# A nanobody against the helical face of a histidine phosphatase family protein

An asparagine projected from a helix of the target, a histidine phosphatase family protein from Actinomycetota, with an amide able both to donate and to accept hydrogen bonds. Around it lay a polar surface rich in glutamines and acidic residues, against which a nanobody (VHH) was modelled.

Target sequence: MIYLIRHASAGDRYRWDGDDVDRPLDDRGQQQAADLAEALGGQPITQVLSSRAVRCQETVGQLANQLGLTIGVEPDLFEGAHQSATALVKNLAVDQNHQVVLCSHGDVIPEVLRDLIMGGLKISGGRGCAKASLWALSPTKGQLIAGHYYATAAEFQV

Starting nanobody: QVQLQESGGGLVQPGGSLRLSCSASGSISSFNYMGWYRQALGKQRELVANIYRSGSTHYIDSVKGRFTISRDNAKNMVYLQMNSLKPEDTAVYFCNALRAYSGRGYRTVNYWGQGTQVTVSS

Structure prediction before any mutation:
Amino acid sequence: MIYLIRHASAGDRYRWDGDDVDRPLDDRGQQQAADLAEALGGQPITQVLSSRAVRCQETVGQLANQLGLTIGVEPDLFEGAHQSATALVKNLAVDQNHQVVLCSHGDVIPEVLRDLIMGGLKISGGRGCAKASLWALSPTKGQLIAGHYYATAAEFQV
Amino acid sequence: QVQLQESGGGLVQPGGSLRLSCSASGSISSFNYMGWYRQALGKQRELVANIYRSGSTHYIDSVKGRFTISRDNAKNMVYLQMNSLKPEDTAVYFCNALRAYSGRGYRTVNYWGQGTQVTVSS
Repeated sequence: MIYLIRHASAGDRYRWDGDDVDRPLDDRGQQQAADLAEALGGQPITQVLSSRAVRCQETVGQLANQLGLTIGVEPDLFEGAHQSATALVKNLAVDQNHQVVLCSHGDVIPEVLRDLIMGGLKISGGRGCAKASLWALSPTKGQLIAGHYYATAAEFQV
Repeated sequence: QVQLQESGGGLVQPGGSLRLSCSASGSISSFNYMGWYRQALGKQRELVANIYRSGSTHYIDSVKGRFTISRDNAKNMVYLQMNSLKPEDTAVYFCNALRAYSGRGYRTVNYWGQGTQVTVSS
């Protein structure tokens, strides 16, 4: 199982005075991160990977801590890296004993889903990329054949 | 690179209070957040409280109104004041922190201490 998460709410980019990569979650985003940890904390997750953006790392931080996992900062999940991100997701699907959380961006995740759908992925739950949403991607024999969209953590069901 | 050390655990009767402390080996003002987790015997580790760089706090429902998280940036300390303790609060309590990495390559960004035991016994 691969969970592909868009970072949670991080306020208005144009009101942030620092480097965009350093823009943190806002209060809504902090609650969304907590909701994600509650929703996914019961899953047998073995790895948490994040974009280098602070908002991505904060989105999955509580989940990683709750599971006793380190967060790996993965360059292939950063903005503009959608081709590399698709390759990363496909490579992670090969290991059937491995459940992975990936946190990325609104310009990456839709392109990854487009590539996977063109490769035969069947989707359910709609087609979106809301902040703090998740795609649950189901591998079979190392191939991604099914994906389900959850617009919020509260909608997540095993 | 970052070391967290908890103290202040112990045995207390129901209705009692304890204050947990967490010292950090570096400046805590650089952390995006710090917090407390707990793990009861035979259970998964759960969040208790977070305090964010902005000063915003978050608590799980079972501790709201009883527990207070705070920090002292000058002393590099985070505290958890636990009041009106109940037997179900019995657990090992872990301090944690996140310091985001915005560079290239792989790096551990979340840190946690070794834990301190809190036992609430009637």

All structures and changes in binding described here were predicted by computation, and none was measured. Numbering runs sequentially along each chain and follows no antibody scheme.

In the starting model that asparagine, target N65, lay against binder Y37 and hydrogen-bonded to binder N110. The nanobody's third binding loop, CDR3, spread across target R52, Q57 and the stretch from L69 to P75. CDR1 met target E58 and Q62, and CDR2 reached target Q30.

## 1. L98->Y

The substitution L98->Y in CDR3 gave a poorer predicted binder than the starting design. The leucine had only grazed target Q57, E58, G61 and I71. The tyrosine variant could not be placed reliably, so any difficulty in fitting the larger ring remained an inference.

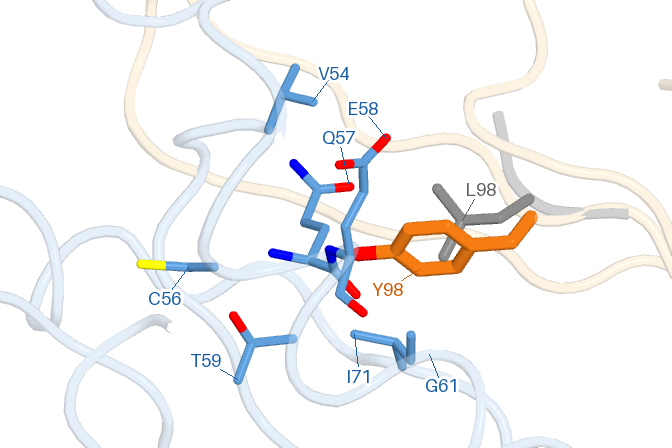
L98->Y is overlaid on the earlier pose near target Q57, E58, G61 and I71, with the old side chain gray, the new one orange and target residues blue. Throughout, dashed lines are the polar contacts of just the one model drawn; the text counts only contacts that most of the models share.

## 2. Y52->N + N110->D

With Y52->N + N110->D, predicted affinity fell steeply. Binder Y52 in CDR2 had rested on target Q30, while binder N110 in CDR3 had hydrogen-bonded to target N65 and the backbone of L69 and I71. No dependable pose emerged. Aspartate lacks the amide's hydrogen-bond donor and adds a charge, a plausible cost, although the loss of the ring at position 52 could also have mattered.

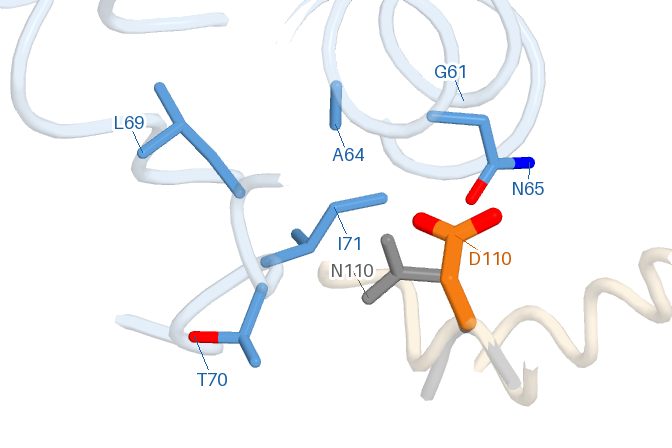
N110->D is overlaid on the earlier pose beside target N65, L69, T70 and I71.

## 3. N96->R

The N96->R variant was less likely to bind, by the model. Binder N96, at the base of CDR3, had made only glancing contact with target N65. A long, charged arginine may have been hard to accommodate against the helix, but the pose was too uncertain to show this.

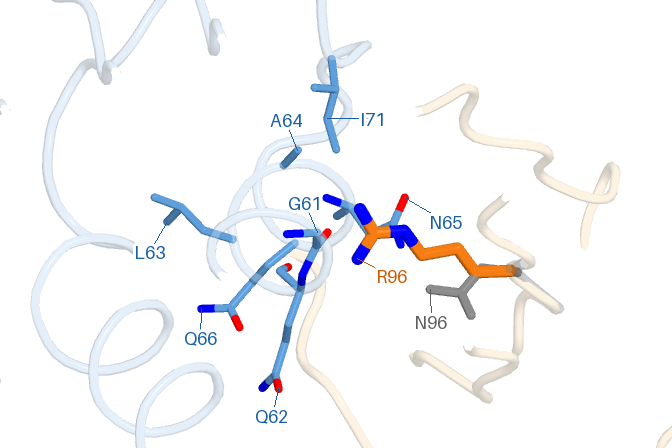
N96->R is shown on the earlier pose near target G61, Q62, N65 and Q66.

## 4. N32->R + Y101->Q

Together, N32->R + Y101->Q were predicted to diminish binding greatly. Binder N32 in CDR1 had lain against target E58. Binder Y101 in CDR3 had touched target V73 and used its own backbone to hydrogen-bond to target Q57. Arginine can pair with glutamate, but no trustworthy complex supported such a salt bridge, and neither substitution could be singled out.

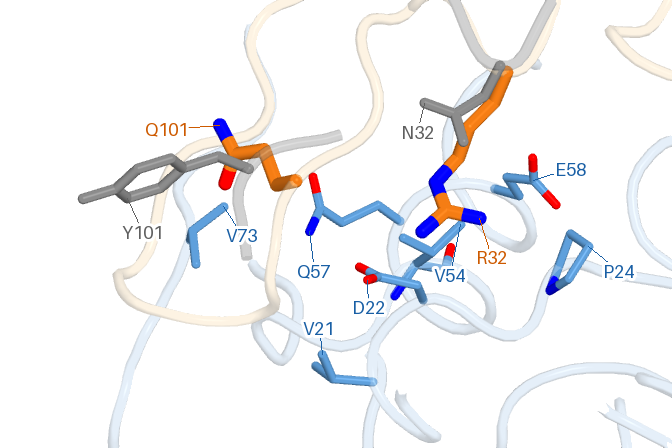
N32->R + Y101->Q are overlaid on the earlier pose with target Q57, E58 and V73.

## 5. Y52->W + V109->D

Combining Y52->W + V109->D produced a much poorer predicted binder. The original residues had contacted target Q30 and I71, respectively, and the new ones could not be located with confidence. Placing a carboxylate from CDR3 beside a hydrophobic isoleucine was probably unfavorable, though the bulkier ring in CDR2 may have contributed.

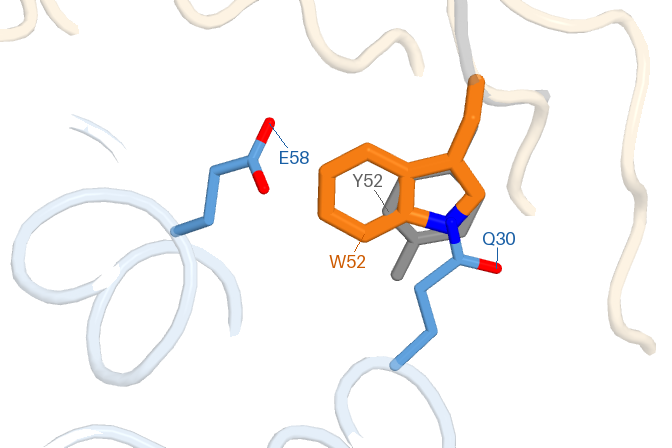
Y52->W is shown on the earlier pose beside target Q30 and E58.

## 6. N32->H + Y52->N

The variant N32->H + Y52->N was predicted to bind far worse. It put a ring where binder N32 had met target E58 and removed the ring that had met target Q30. No reliable pose resulted. Both variants containing N52 had fared badly, which suggested a need for a large side chain there, although each carried a second substitution.

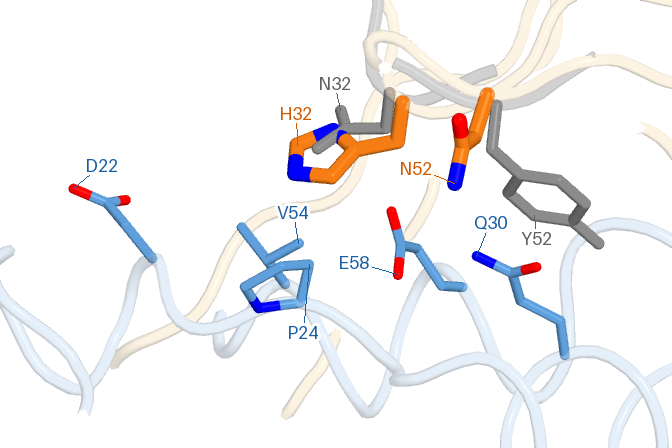
N32->H + Y52->N are overlaid on the earlier pose near target Q30, V54 and E58.

## 7. Y101->S

Predicted affinity dropped sharply with Y101->S, and the starting design remained the running best. Serine could in principle keep the backbone hydrogen bond to target Q57, but it offered little surface to target V73, and the model found no convincing arrangement. The tyrosine ring probably supplied useful packing or helped to shape CDR3.

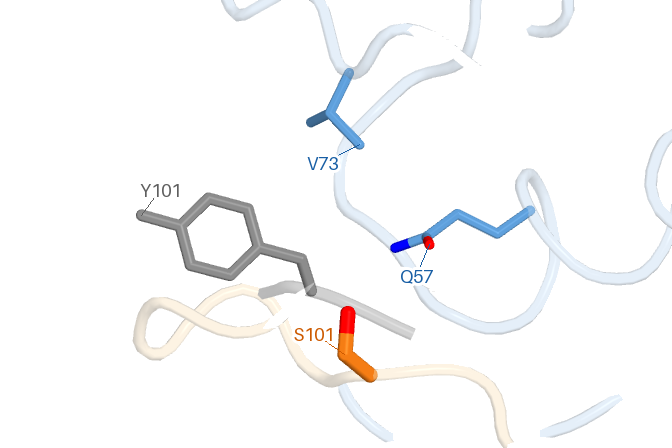
Y101->S is shown with target Q57 and V73.

## 8. Y106->A

The substitution Y106->A in CDR3 was predicted to boost binding greatly, and this variant became the running best. The tyrosine had lain along target V73, E74 and P75 and hydrogen-bonded to E74, whereas alanine kept no steady contact. Gains appeared elsewhere: binder Y33 hydrogen-bonded to target N65, and binder H58 both packed against and hydrogen-bonded to target Q30. Despite its own contacts, the large ring may have kept the other loops from settling onto the helices. All later variants carried A106.

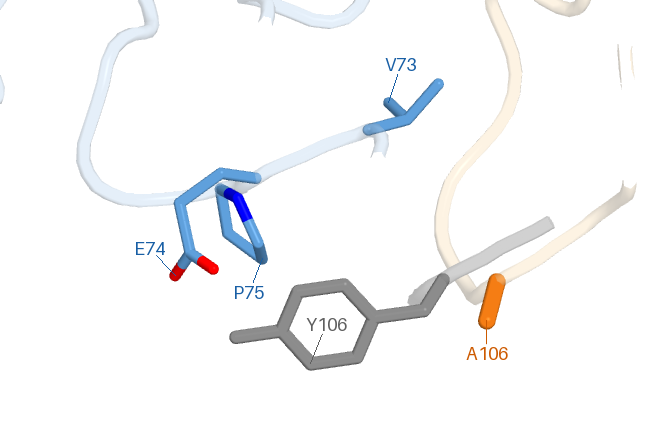
Y106->A is shown beside target V73, E74 and P75.

## 9. L98->Y

On the A106 background, L98->Y made the nanobody much less likely to bind, by the model. Leucine had now been resting on target E58, but tyrosine only brushed target Q57, E58 and N65, and the pose shifted. Binder Y52 and S54 gained hydrogen bonds to target Q62 and D27, respectively. However, binder H58 left target Q30 for A34, and binder L47 lost target Q62. The ring seemed to push the nanobody into a less favorable position.

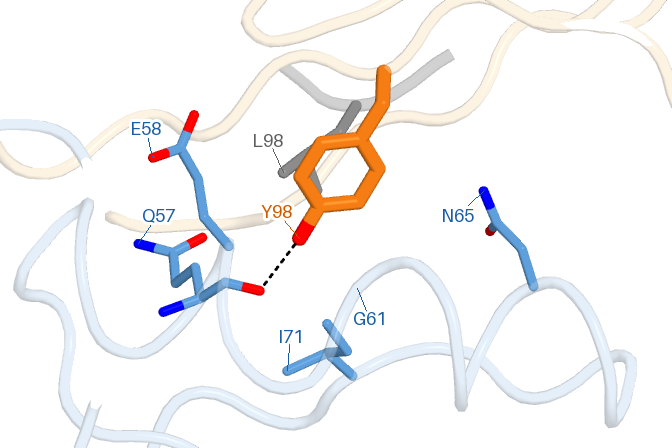
L98->Y is shown among target Q57, E58, G61 and N65.

## 10. Y52->W

Added alone to the running best, Y52->W gave a far poorer predicted binder. Tyrosine had packed against target Q30, and the tryptophan variant had no well-defined pose. The wider indole perhaps did not fit the interface as it was then arranged.

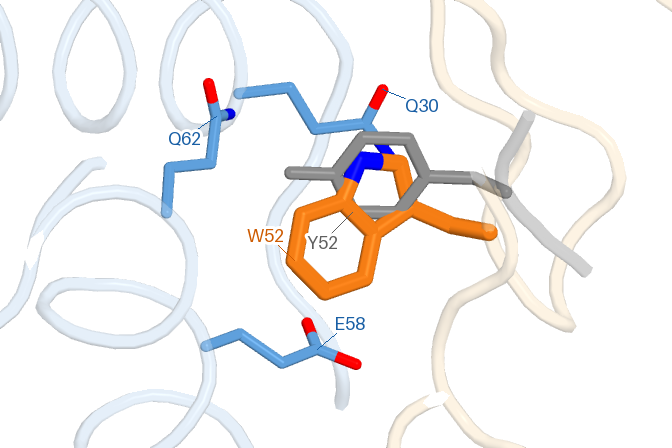
Y52->W is shown near target Q30, E58 and Q62.

## 11. Y52->W + L98->Y

With Y52->W + L98->Y, predicted affinity rose, and both substitutions joined A106 in the running best. Binder W52 retained the contact with target Q30 and extended to E58. Binder Y98 gave up the leucine's contact with that glutamate, lay against target G61 and hydrogen-bonded to the backbone of target Q57. Glycine, having no side chain, leaves room on a helix for a ring to approach the backbone.

Elsewhere, binder R45 gained a hydrogen bond to the backbone of target N65, and binder H58 to target Q31. Binder Y33 traded its bond to target N65 for packing against Q62, and binder V109 lost target I71. A close approach of positive charges, binder R104 and target R52, also disappeared.

Each substitution alone had been strongly unfavorable on the same background, so the benefit belonged to the pair. Possibly the tryptophan took over target E58 as the tyrosine moved onto the glycine, supporting a fit that neither could sustain separately.

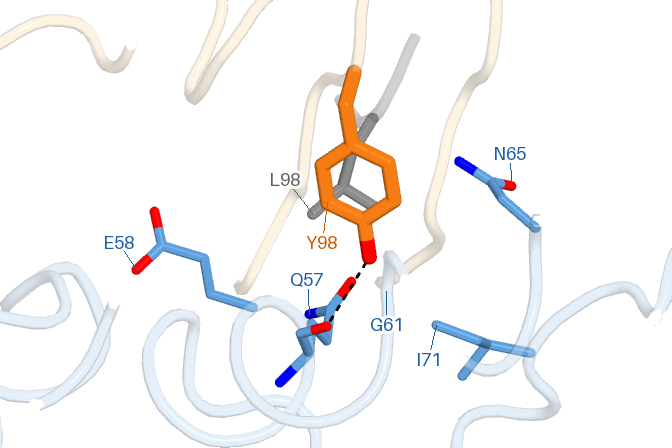
L98->Y is shown with target Q57, E58, G61, N65 and I71.

## 12. S56->F + N96->L

The S56->F + N96->L variant was predicted to bind worse than the running best. In CDR2, phenylalanine replaced the serine's hydrogen bond to target D27 with packing against D27, Q30 and Q31. Binder L96 pressed against target N65, which lost hydrogen bonds from binder Y37 and R45 while gaining one from Y33. Binder L47 also left target Q62. Nonpolar contact may have repaid the lost polar bonds poorly, but the two substitutions were not separated.

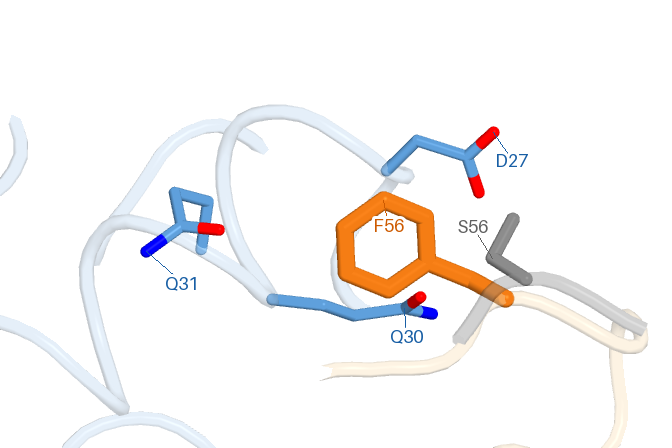
S56->F is shown beside target D27, Q30 and Q31.

## 13. W52->F

W52->F was predicted to diminish binding severely. Tryptophan had spanned target Q30 and E58, and with phenylalanine the complex could not be modelled reliably. Since tyrosine at position 52 had also fared badly alongside binder Y98, that arrangement appeared to need the reach of the indole.

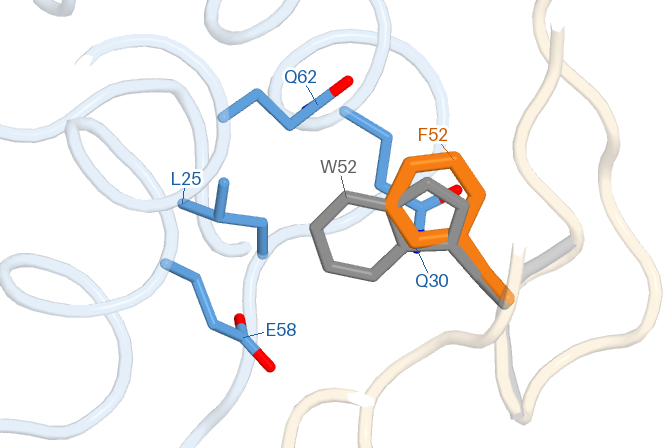
W52->F is overlaid on the earlier pose near target L25, Q30, E58 and Q62.

## 14. F31->I

A large fall in predicted affinity followed F31->I in CDR1. Neither side chain held a steady contact with the target, so direct contacts did not explain it. Binder R45 and H58 lost hydrogen bonds to target N65 and Q30, respectively, and binder A106 lost a contact it had acquired with target R52, although binder Y33 and Y98 gained contacts. The phenylalanine may have supported the loops from within.

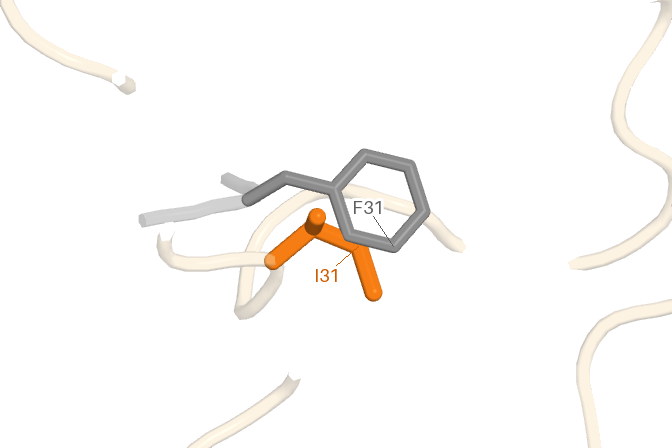
F31->I is shown with no target residue close enough to be drawn.

## 15. Y33->F + S56->Y

Predicted affinity was essentially unchanged by Y33->F + S56->Y, and the pair was not carried forward. Binder position 33 moved its contact from target Q62 to G61. Binder Y56 gave up the hydrogen bond to target D27, but covered D27, Q30 and Q31 and bonded to Q31, while binder H58 moved from target Q30 to A34. Gains and losses seemed to balance, with a polar ring tolerated at position 56 in this pairing.

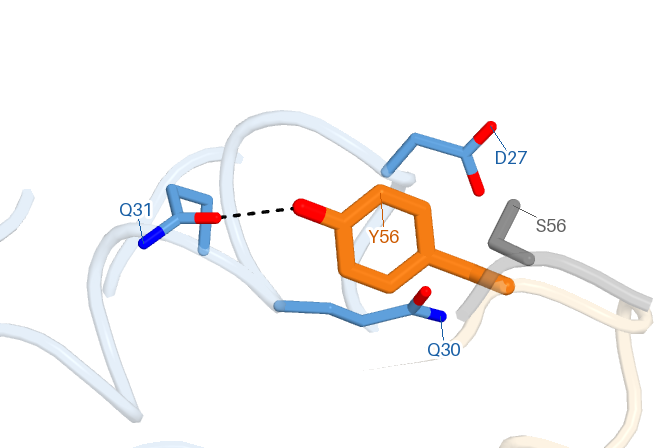
S56->Y is shown with target D27, Q30 and Q31.

## 16. A100->L

The CDR3 substitution A100->L yielded a much poorer predicted binder. Alanine had touched target Q57, and leucine reached V54 and E58 as well. Yet binder H58 lost its hydrogen bonds to target Q30 and Q31, and binder T108 lost target Q57. The larger side chain may have acted as a wedge, adding local contact while loosening the wider interface.

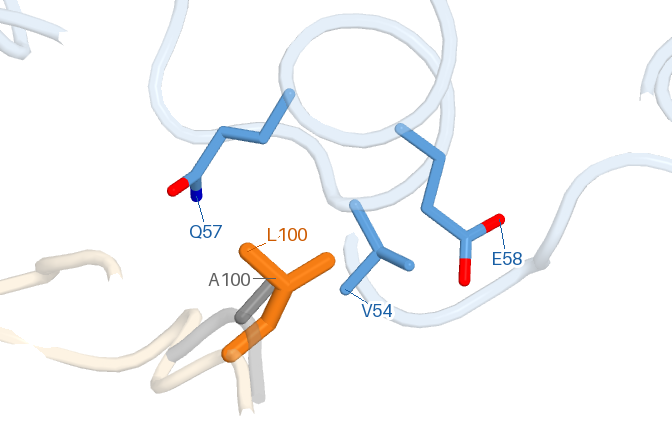
A100->L is shown against target V54, Q57 and E58.

## 17. S56->K

By the model, the S56->K variant was far less likely to bind. Serine had hydrogen-bonded to target D27, and although lysine offered a complementary charge, no credible pose was found. Its long, flexible chain may have overshot the aspartate or brought its charge near target R28.

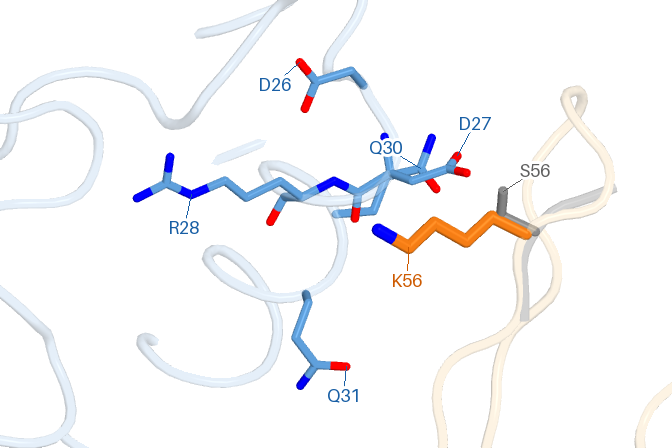
S56->K is overlaid on the earlier pose near target D27, R28, Q30 and Q31.

## The resulting design and the preferences of the site

The best design overall was variant 11, carrying Y52->W + L98->Y + Y106->A. It was predicted to bind far better than the starting nanobody, and its interface was modelled with confidence.

Final nanobody: QVQLQESGGGLVQPGGSLRLSCSASGSISSFNYMGWYRQALGKQRELVANIWRSGSTHYIDSVKGRFTISRDNAKNMVYLQMNSLKPEDTAVYFCNAYRAYSGRGARTVNYWGQGTQVTVSS

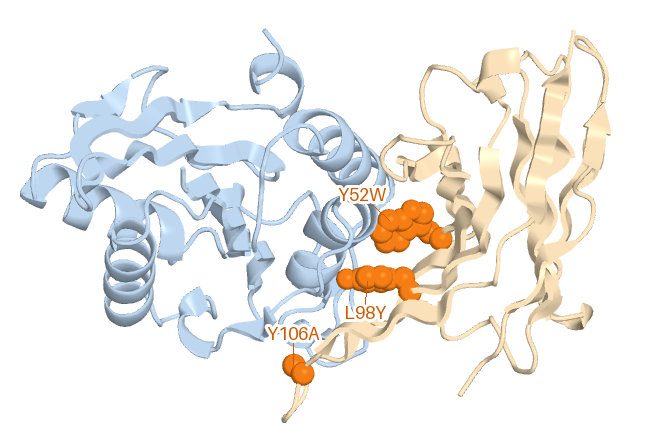
The whole final complex is shown with the target pale blue, the binder pale orange and the substituted side chains W52, Y98 and A106 as orange spheres.

The predictions favored a pair of aromatic residues within a broad polar network. Binder W52 bridged target Q30 and E58, and binder Y98 lay over target G61, but they helped only together. Binder Y37, R45 and N110 hydrogen-bonded to target N65, with binder W112 packed beside it. Binder S56 and H58 supplied polar partners for target D27, Q30 and Q31, as binder N32 and N50 did for target E58 and Q62. Binder Y101 and S102 tied CDR3 to target Q57, R52 and D22, though many of these roles were never tested singly.

The predictions also favored small side chains at binder positions 100 and 106, and retention of the rings at 31 and 101. They disfavored long, positive side chains at 56 and 96 and, on the weaker evidence of paired substitutions, aspartate at 109 or 110. Above all, they argued against added bulk that gained local contact at the expense of hydrogen bonds across the target's helices.